The target was the UPF0301 protein FRD01_12845 from Bradymonadales.

Target sequence: MAINHTLAPGFLVASPKLDGSVFDRAVIIMVHHDREGAMGFILNKPIDVDFGTLLEMVDVSENQIADSCYQQDVFFGGPVRVEQLWVIHNSPDHIFADSDDEVLFHPQWHLSSDAGSIKFLAKKAEHKFRPLMGYAGWGPGQLEDEIGEGSWLVLDFDEKFIDTSVDEMWDFALTKLGIDETTFLMMGKAGQA

Starting minibinder sequence: MLDDDDEAIIERLLRRSADAPPGTIFVVVAPSREDGSYTLDPPDAYIRLVRRDGRKMVVLVRR

The two are predicted to dock like this:
Amino acid sequence: MAINHTLAPGFLVASPKLDGSVFDRAVIIMVHHDREGAMGFILNKPIDVDFGTLLEMVDVSENQIADSCYQQDVFFGGPVRVEQLWVIHNSPDHIFADSDDEVLFHPQWHLSSDAGSIKFLAKKAEHKFRPLMGYAGWGPGQLEDEIGEGSWLVLDFDEKFIDTSVDEMWDFALTKLGIDETTFLMMGKAGQA
Amino acid sequence: MLDDDDEAIIERLLRRSADAPPGTIFVVVAPSREDGSYTLDPPDAYIRLVRRDGRKMVVLVRR
Repeated sequence: MAINHTLAPGFLVASPKLDGSVFDRAVIIMVHHDREGAMGFILNKPIDVDFGTLLEMVDVSENQIADSCYQQDVFFGGPVRVEQLWVIHNSPDHIFADSDDEVLFHPQWHLSSDAGSIKFLAKKAEHKFRPLMGYAGWGPGQLEDEIGEGSWLVLDFDEKFIDTSVDEMWDFALTKLGIDETTFLMMGKAGQA
Repeated sequence: MLDDDDEAIIERLLRRSADAPPGTIFVVVAPSREDGSYTLDPPDAYIRLVRRDGRKMVVLVRR
């Protein structure tokens, strides 16, 4: 399978071939993809921890944590380095535009992993963010092979996914693909013969 | 008081974070039976453990 252009930013949707794995019905935001590999985060698998409670653990006074942080779930981002915290966000603040420690993977979206950056985000309520534990990673050629085998369906970037609730994200993904769940499930069975 | 399971989690986080840049945050959530709160401040990391509501959260921030 030859891919002539990057799949980041964009989304992957797990096919039925991945049922029962850690990627079962996962929707993944892609932040990096080139010849050396790819990186993304699962958006629709929350863990039972709110971001506000986590931030109190990193020595931020609760009166300096925006209320939205307590309403924001932390998510299982993927099986690689499951203990590491990441945040994707669209803060317009100039500190993110000028920082070497930030990854700008879309004109408006950043990936942050530094405690200073993450604490700064916690104080503002004017942006969208998703805190994630761990990530999904692919080595050279691996993602391309997995797409060719039918493991992933590909969607163009649409920030509406980040606004979509966990409970609705799977159905939204199928709608964007133009398929219903019956058609989706049959894709897995056809491959098994 | 820190128990053996708490210390095992802390040791694992110290090992797993050893090569991470300063400022990187690591988190473990696990079951726990008793409430409590502890902070450790070794030279290479800030570590906090909180037990509440049947679970514990351990956070490490690399220096």

All structures and changes in binding were predicted rather than measured.

The first trial, R48I+V50G, replaced two residues of the binder's third strand that rested against target Met57. After these mutations, the binder was predicted to hold the target far more loosely than the starting design did. No reliable pose emerged. Glycine may have both removed packing and loosened the strand.

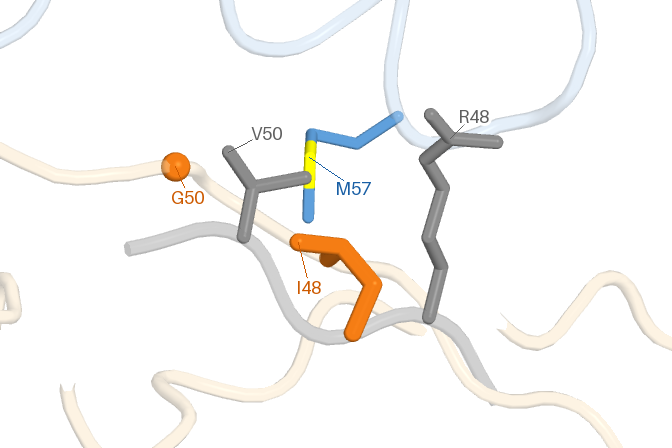
R48I+V50G overlaid on the earlier pose near target Met57, with old side chains gray, new ones orange and target residues blue. Throughout, dashed lines are the polar contacts of just the one model drawn; some don't hold up in repeat predictions, and the text doesn't count them.

In V27I+Y46R+R48W, binder Val27 had touched target Leu54 and Met133 and paired with the Glu83 backbone; Tyr46 had grazed target Met57 and Asp59, and Arg48 had leaned on target Met57. The computed effect was to weaken binding greatly. Ile27 additionally reached target Leu85, Arg46 paired with target Asp59, and Trp48 covered target Met57 through Asp59. Target Val58 lost binder Ile25 and Val61 but gained Val59, so the added bulk perhaps disturbed the fit.

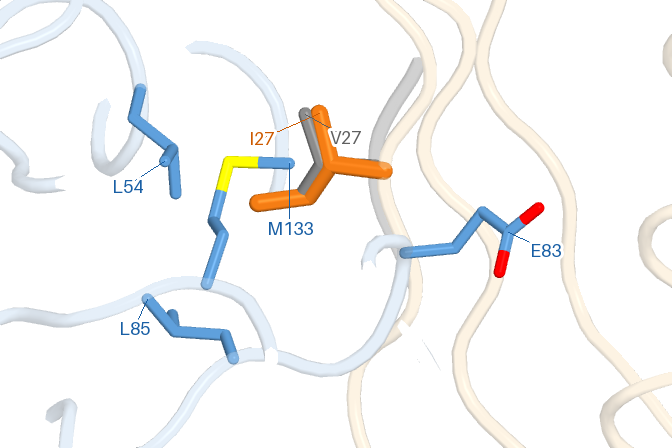
V27I with target Leu54, Glu83, Leu85 and Met133.

R12L+R16Q+R55I replaced three arginines that formed salt bridges, Arg12 and Arg16 with target Glu83 and Arg55 with target Asp48. Once these were in the sequence, predicted affinity was lower. The replacements only brushed the target, suggesting that its acidic residues had lost useful partners.

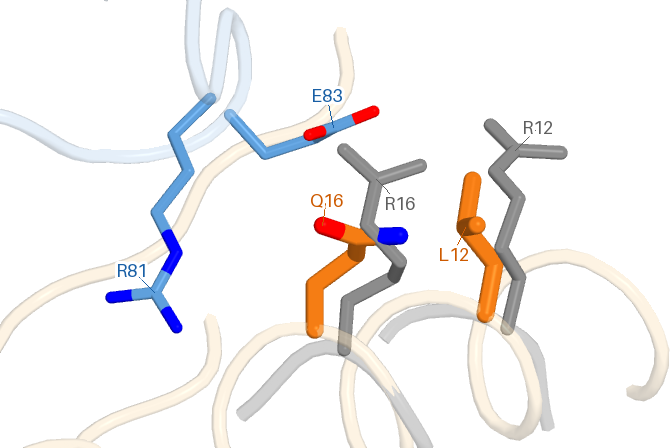
R12L+R16Q with target Arg81 and Glu83.

G23I+F26R+V29I altered the first strand, where Gly23 shared a backbone hydrogen bond with target Ala115, Phe26 lay against target Glu83 and Gln84, and Val29 skimmed target Val49. With these in place, modelled binding fell sharply. The binder could not be placed with confidence; possibly position 23 lacked room for a branched side chain.

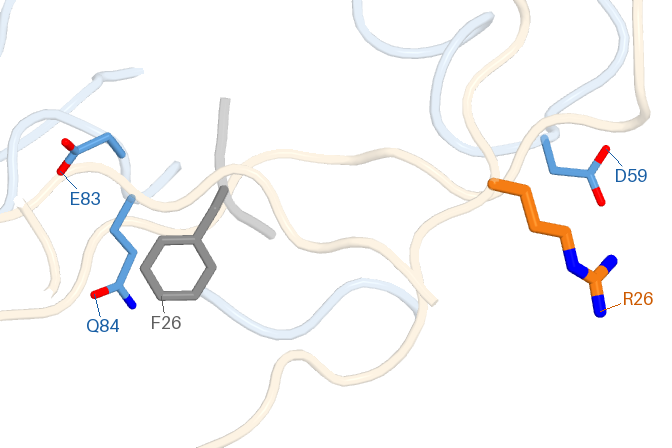
F26R overlaid on the earlier pose, with target Asp59, Glu83 and Gln84.

R16L+R55P changed arginines paired with target Glu83 and Asp48, respectively. It was predicted to render the binder far less potent at binding, and gave no dependable complex. Proline, lacking a backbone amide hydrogen, may have disrupted the fourth strand besides removing a charge.

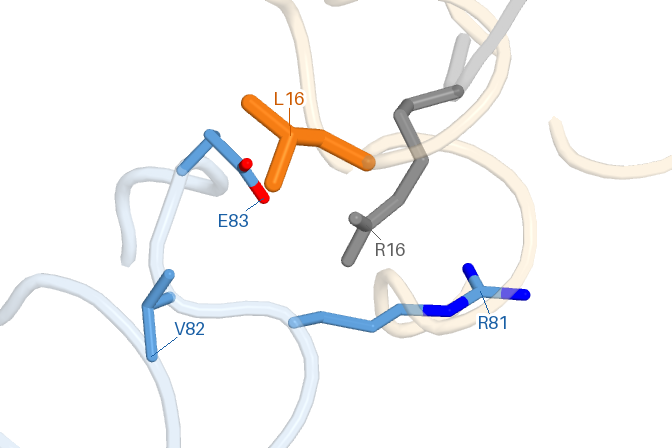
R16L overlaid on the earlier pose, with target Arg81, Val82 and Glu83.

Next came G23Q+I25V+R55Y. Gly23 had bonded to target Ala115 and Arg55 to target Asp48, while Ile25 had nestled among target Val58, Leu85 and Ala115. After the change, the computed hold was much looser and the pose uncertain. Valine may have underfilled that nonpolar patch, although either other mutation could have been responsible.

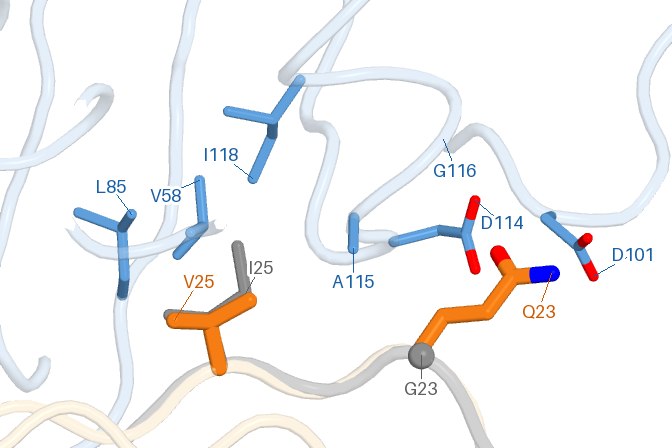
G23Q+I25V overlaid on the earlier pose, near target Val58, Leu85, Ala115 and Ile118.

V27Y+R48K+V61W changed the residues touching target Leu54 and Met133 (Val27), Met57 (Arg48) and Val58 (Val61). What it did to predicted binding was weaken it severely. The binder sat differently, with Tyr27 against target Ile47 and Met133, Lys48 against target Val82, and Trp61 around target Val22. The two large rings probably did not fit where the valines had.

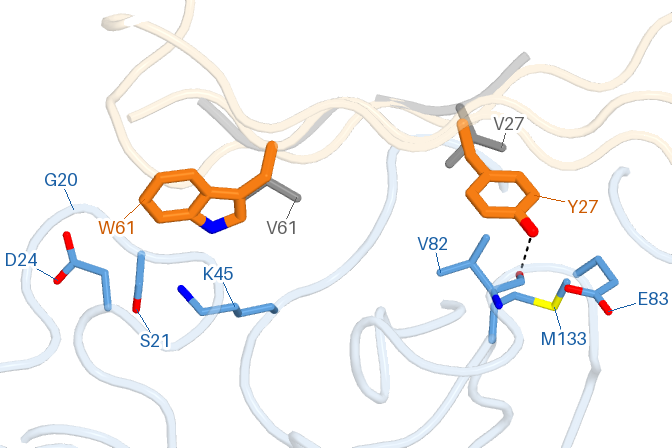
V27Y+V61W with the old binder overlaid on the new pose, near target Gly20, Ser21, Asp24, Val82 and Met133.

R12H+R33D+V50R involved Arg12, paired with target Glu83; Arg33, a loop residue without lasting contact; and Val50, against target Met57. Once it was in the sequence, expected affinity was higher, and this variant replaced the start as the working design. His12 packed against and hydrogen-bonded to target Glu83. Arg50 kept the valine's contact and added a salt bridge to target Glu56, whose backbone also bonded to binder Arg48. Arginine plausibly suited this spot by offering both a nonpolar stem and a charged tip, though it was not tested alone.

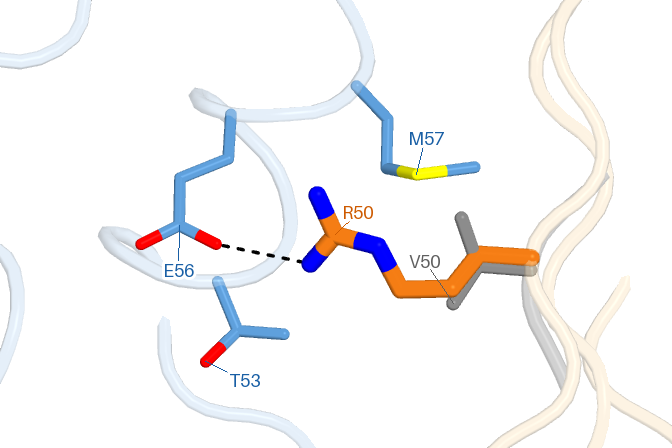
V50R with target Thr53, Glu56 and Met57.

In I25L+R50H, Ile25 had contacted target Val58, Leu85, Ala115 and Ile118, and Arg50 target Glu56 and Met57. With the pair in place, computed binding fell far below that of the working design. Leu25 missed target Ala115 and Ile118, and His50 made no salt bridge. These losses apparently outweighed new hydrogen bonds from binder Tyr46.

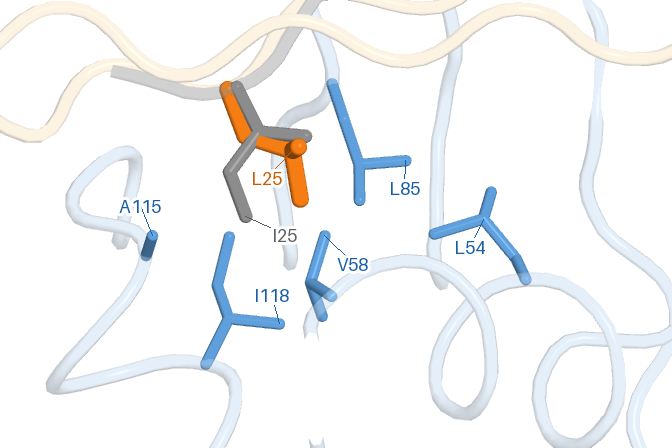
I25L with target Leu54, Val58, Leu85, Ala115 and Ile118.

F26K+R50A replaced the ring lying on target Glu83 and Gln84 and the arginine paired with target Glu56. The prediction made the binder much less potent at binding. No trustworthy pose was found, but giving up both aromatic packing and a salt bridge was a likely cause.

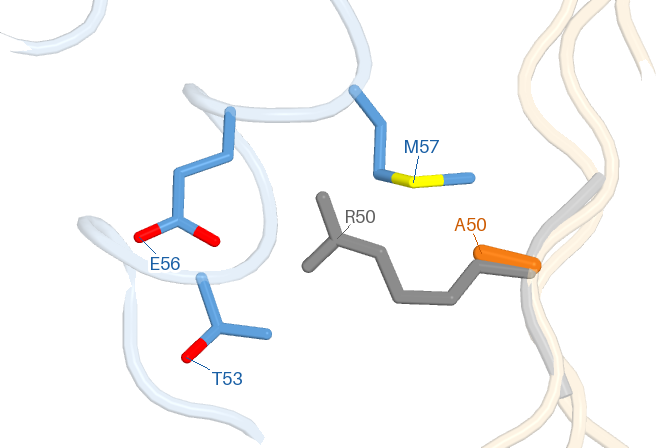
R50A overlaid on the earlier pose, with target Thr53, Glu56 and Met57.

R48K+R50Y exchanged two arginines that each engaged target Glu56 and Met57. Afterward, the binder was expected to hold on more loosely than the working design. Both new residues still touched target Met57, but neither bonded to Glu56, suggesting that packing alone was not enough here.

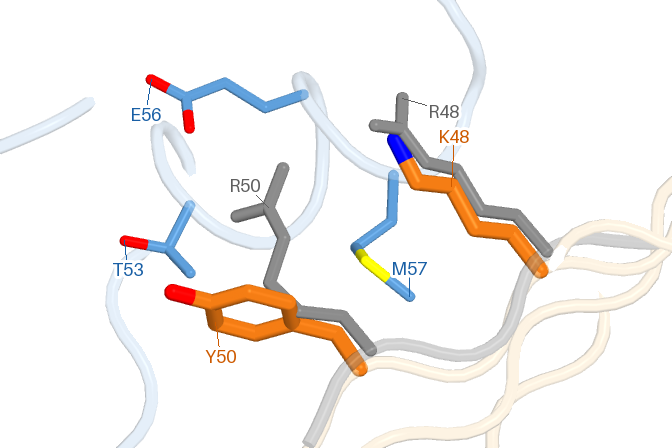
R48K+R50Y with target Thr53, Glu56 and Met57.

In Y38N+Y46I+L49V, Tyr38 had no regular partner, Tyr46 lay against target Asp59, and Leu49 grazed target Met57. The predicted effect was to leave binding about as it was, so the mutations were not kept. Ile46 lost contact, and Arg48 lost its hydrogen bond to target Glu56; neither interaction seemed essential.

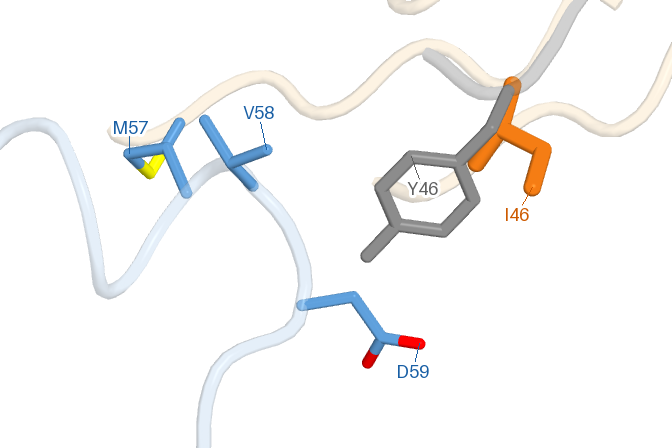
Y46I with target Met57, Val58 and Asp59.

L13Q+V27T+R50P altered the residues meeting target Glu83 (Leu13), Leu54 and Met133 (Val27), and Glu56 and Met57 (Arg50). Once these were introduced, computed affinity was far lower, with no settled pose. A hydroxyl in a nonpolar patch and a proline within a strand were both plausible causes.

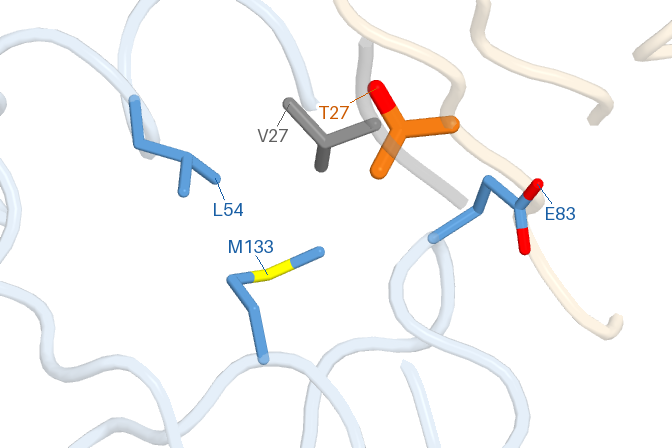
V27T overlaid on the earlier pose, with target Leu54, Glu83 and Met133.

V29T+P42Y changed Val29, which just reached target Val49, and Pro42, which had no consistent contact. With both in place, predicted binding rose, and this became the working design. Thr29 only skimmed target Asp48 and Val49, and Tyr42 found no partner, so their own contacts did not explain the gain. Elsewhere, salt bridges formed from binder Asp19 to target Arg81 and from binder Arg48 to target Asp59, while Ile25 left target Val58 and Ile118. The benefit may have been indirect.

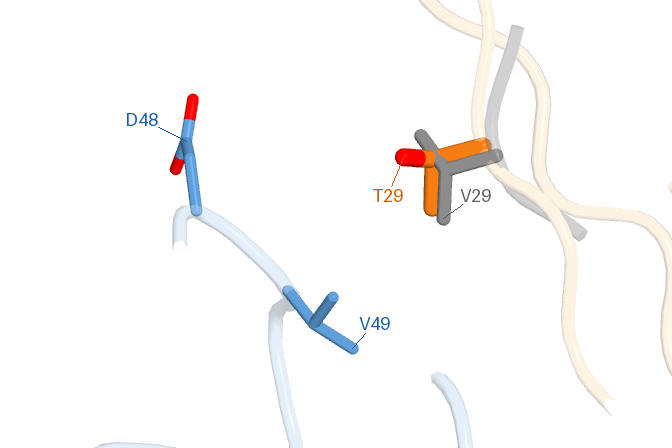
V29T with target Asp48 and Val49.

In R16L+L49V+R62K, Arg16 had paired with target Glu83, Leu49 had brushed target Met57, and Arg62 had made no stable contact. The mutations were predicted to leave the binder about equally potent at binding and were not adopted. Leu16 rested on target Glu83, and binder Asp19 lost its salt bridge. Both charge pairs thus appeared dispensable, pointing to R55P as the likelier problem in the fifth trial.

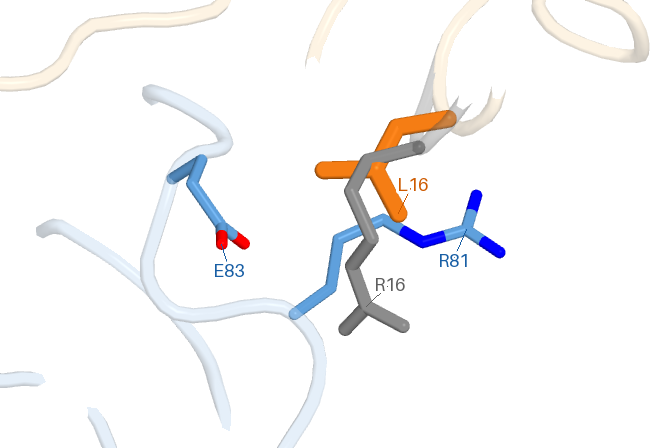
R16L with target Arg81 and Glu83.

R16E+R48I replaced the arginine paired with target Glu83 and the one engaging target Met57 and Asp59. After this change, the modelled grip was far looser than the working design's. Glu16 sat near the like charge of target Glu83, and Ile48 retained only packing against target Met57. Repulsion and lost polar bonds probably both contributed.

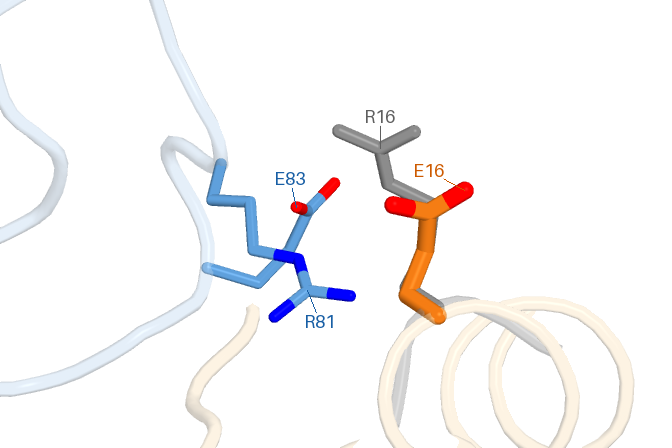
R16E with target Arg81 and Glu83.

I25K+R55E changed Ile25, against target Leu85 and Ala115, and Arg55, paired with target Asp48. Its computed effect was to weaken binding greatly, leaving no credible pose. It would presumably have put one charge in a nonpolar patch and set an acid opposite another acid.

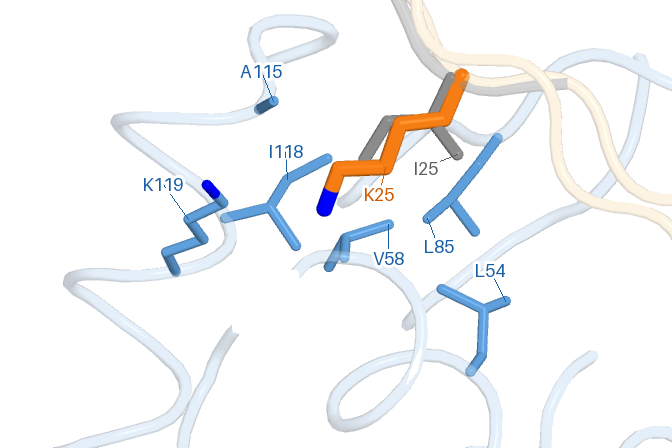
I25K overlaid on the earlier pose, near target Val58, Leu85, Ala115 and Ile118.

In R16A+F26L, Arg16 had bridged to target Glu83, and Phe26 had covered target Arg81, Glu83 and Gln84. Once both were in the sequence, predicted affinity was essentially unchanged, and the working design stood. The Ala16 backbone bonded to target Arg81, and Leu26 still met target Glu83 and Gln84. A nonaromatic, nonpolar side chain seemed adequate at position 26, though added contacts from binder Ile25 and Tyr46 may have compensated.

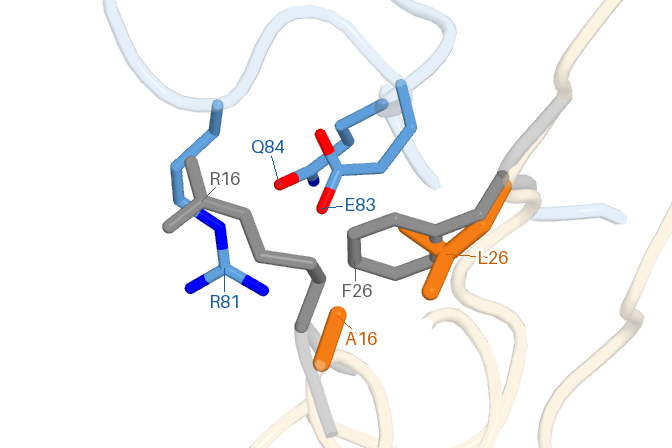
R16A+F26L with target Arg81, Glu83 and Gln84.

The best design overall carried R12H+V29T+R33D+P42Y+V50R. It had a confidently modelled interface and was predicted to bind far better than the start.

Final sequence: MLDDDDEAIIEHLLRRSADAPPGTIFVVTAPSDEDGSYTLDYPDAYIRLRRRDGRKMVVLVRR

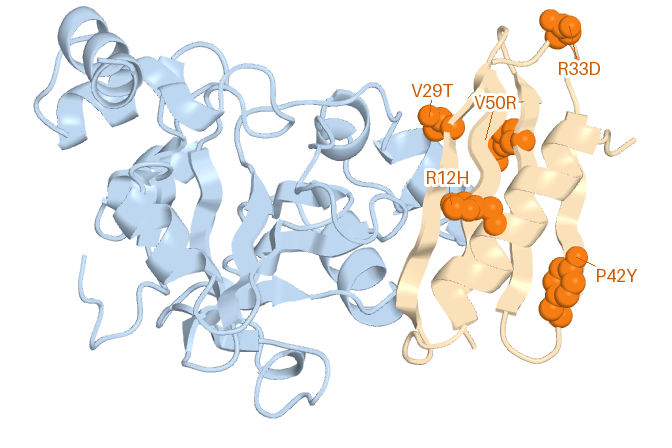
The final complex, with the target pale blue, the binder pale orange and side chains differing from the start as orange spheres.

The predictions favored a binder strand whose Gly23, Ile25 and Val27 made backbone hydrogen bonds with target Ala115, Leu85 and Glu83. The branched side chains of Ile25 and Val27 met the target's nonpolar Leu54, Leu85, Ala115 and Met133, while position 26 accepted phenylalanine or leucine. Binder Met57, Val59 and Val61 added nonpolar packing along the target helix from Thr53 to Val58.

Around this core, the predictions favored arginines at binder positions 48, 50 and 55, facing target Asp59, Glu56 and Asp48, with binder His12 and Leu13 against target Glu83. Position 16 tolerated leucine or alanine. Because mutations always came in groups, individual roles remained inferences, but the changes to avoid appeared to be acids facing the target's acids, resized or polar side chains at 25 and 27, larger residues at 23, and proline or glycine in place of the strand arginines.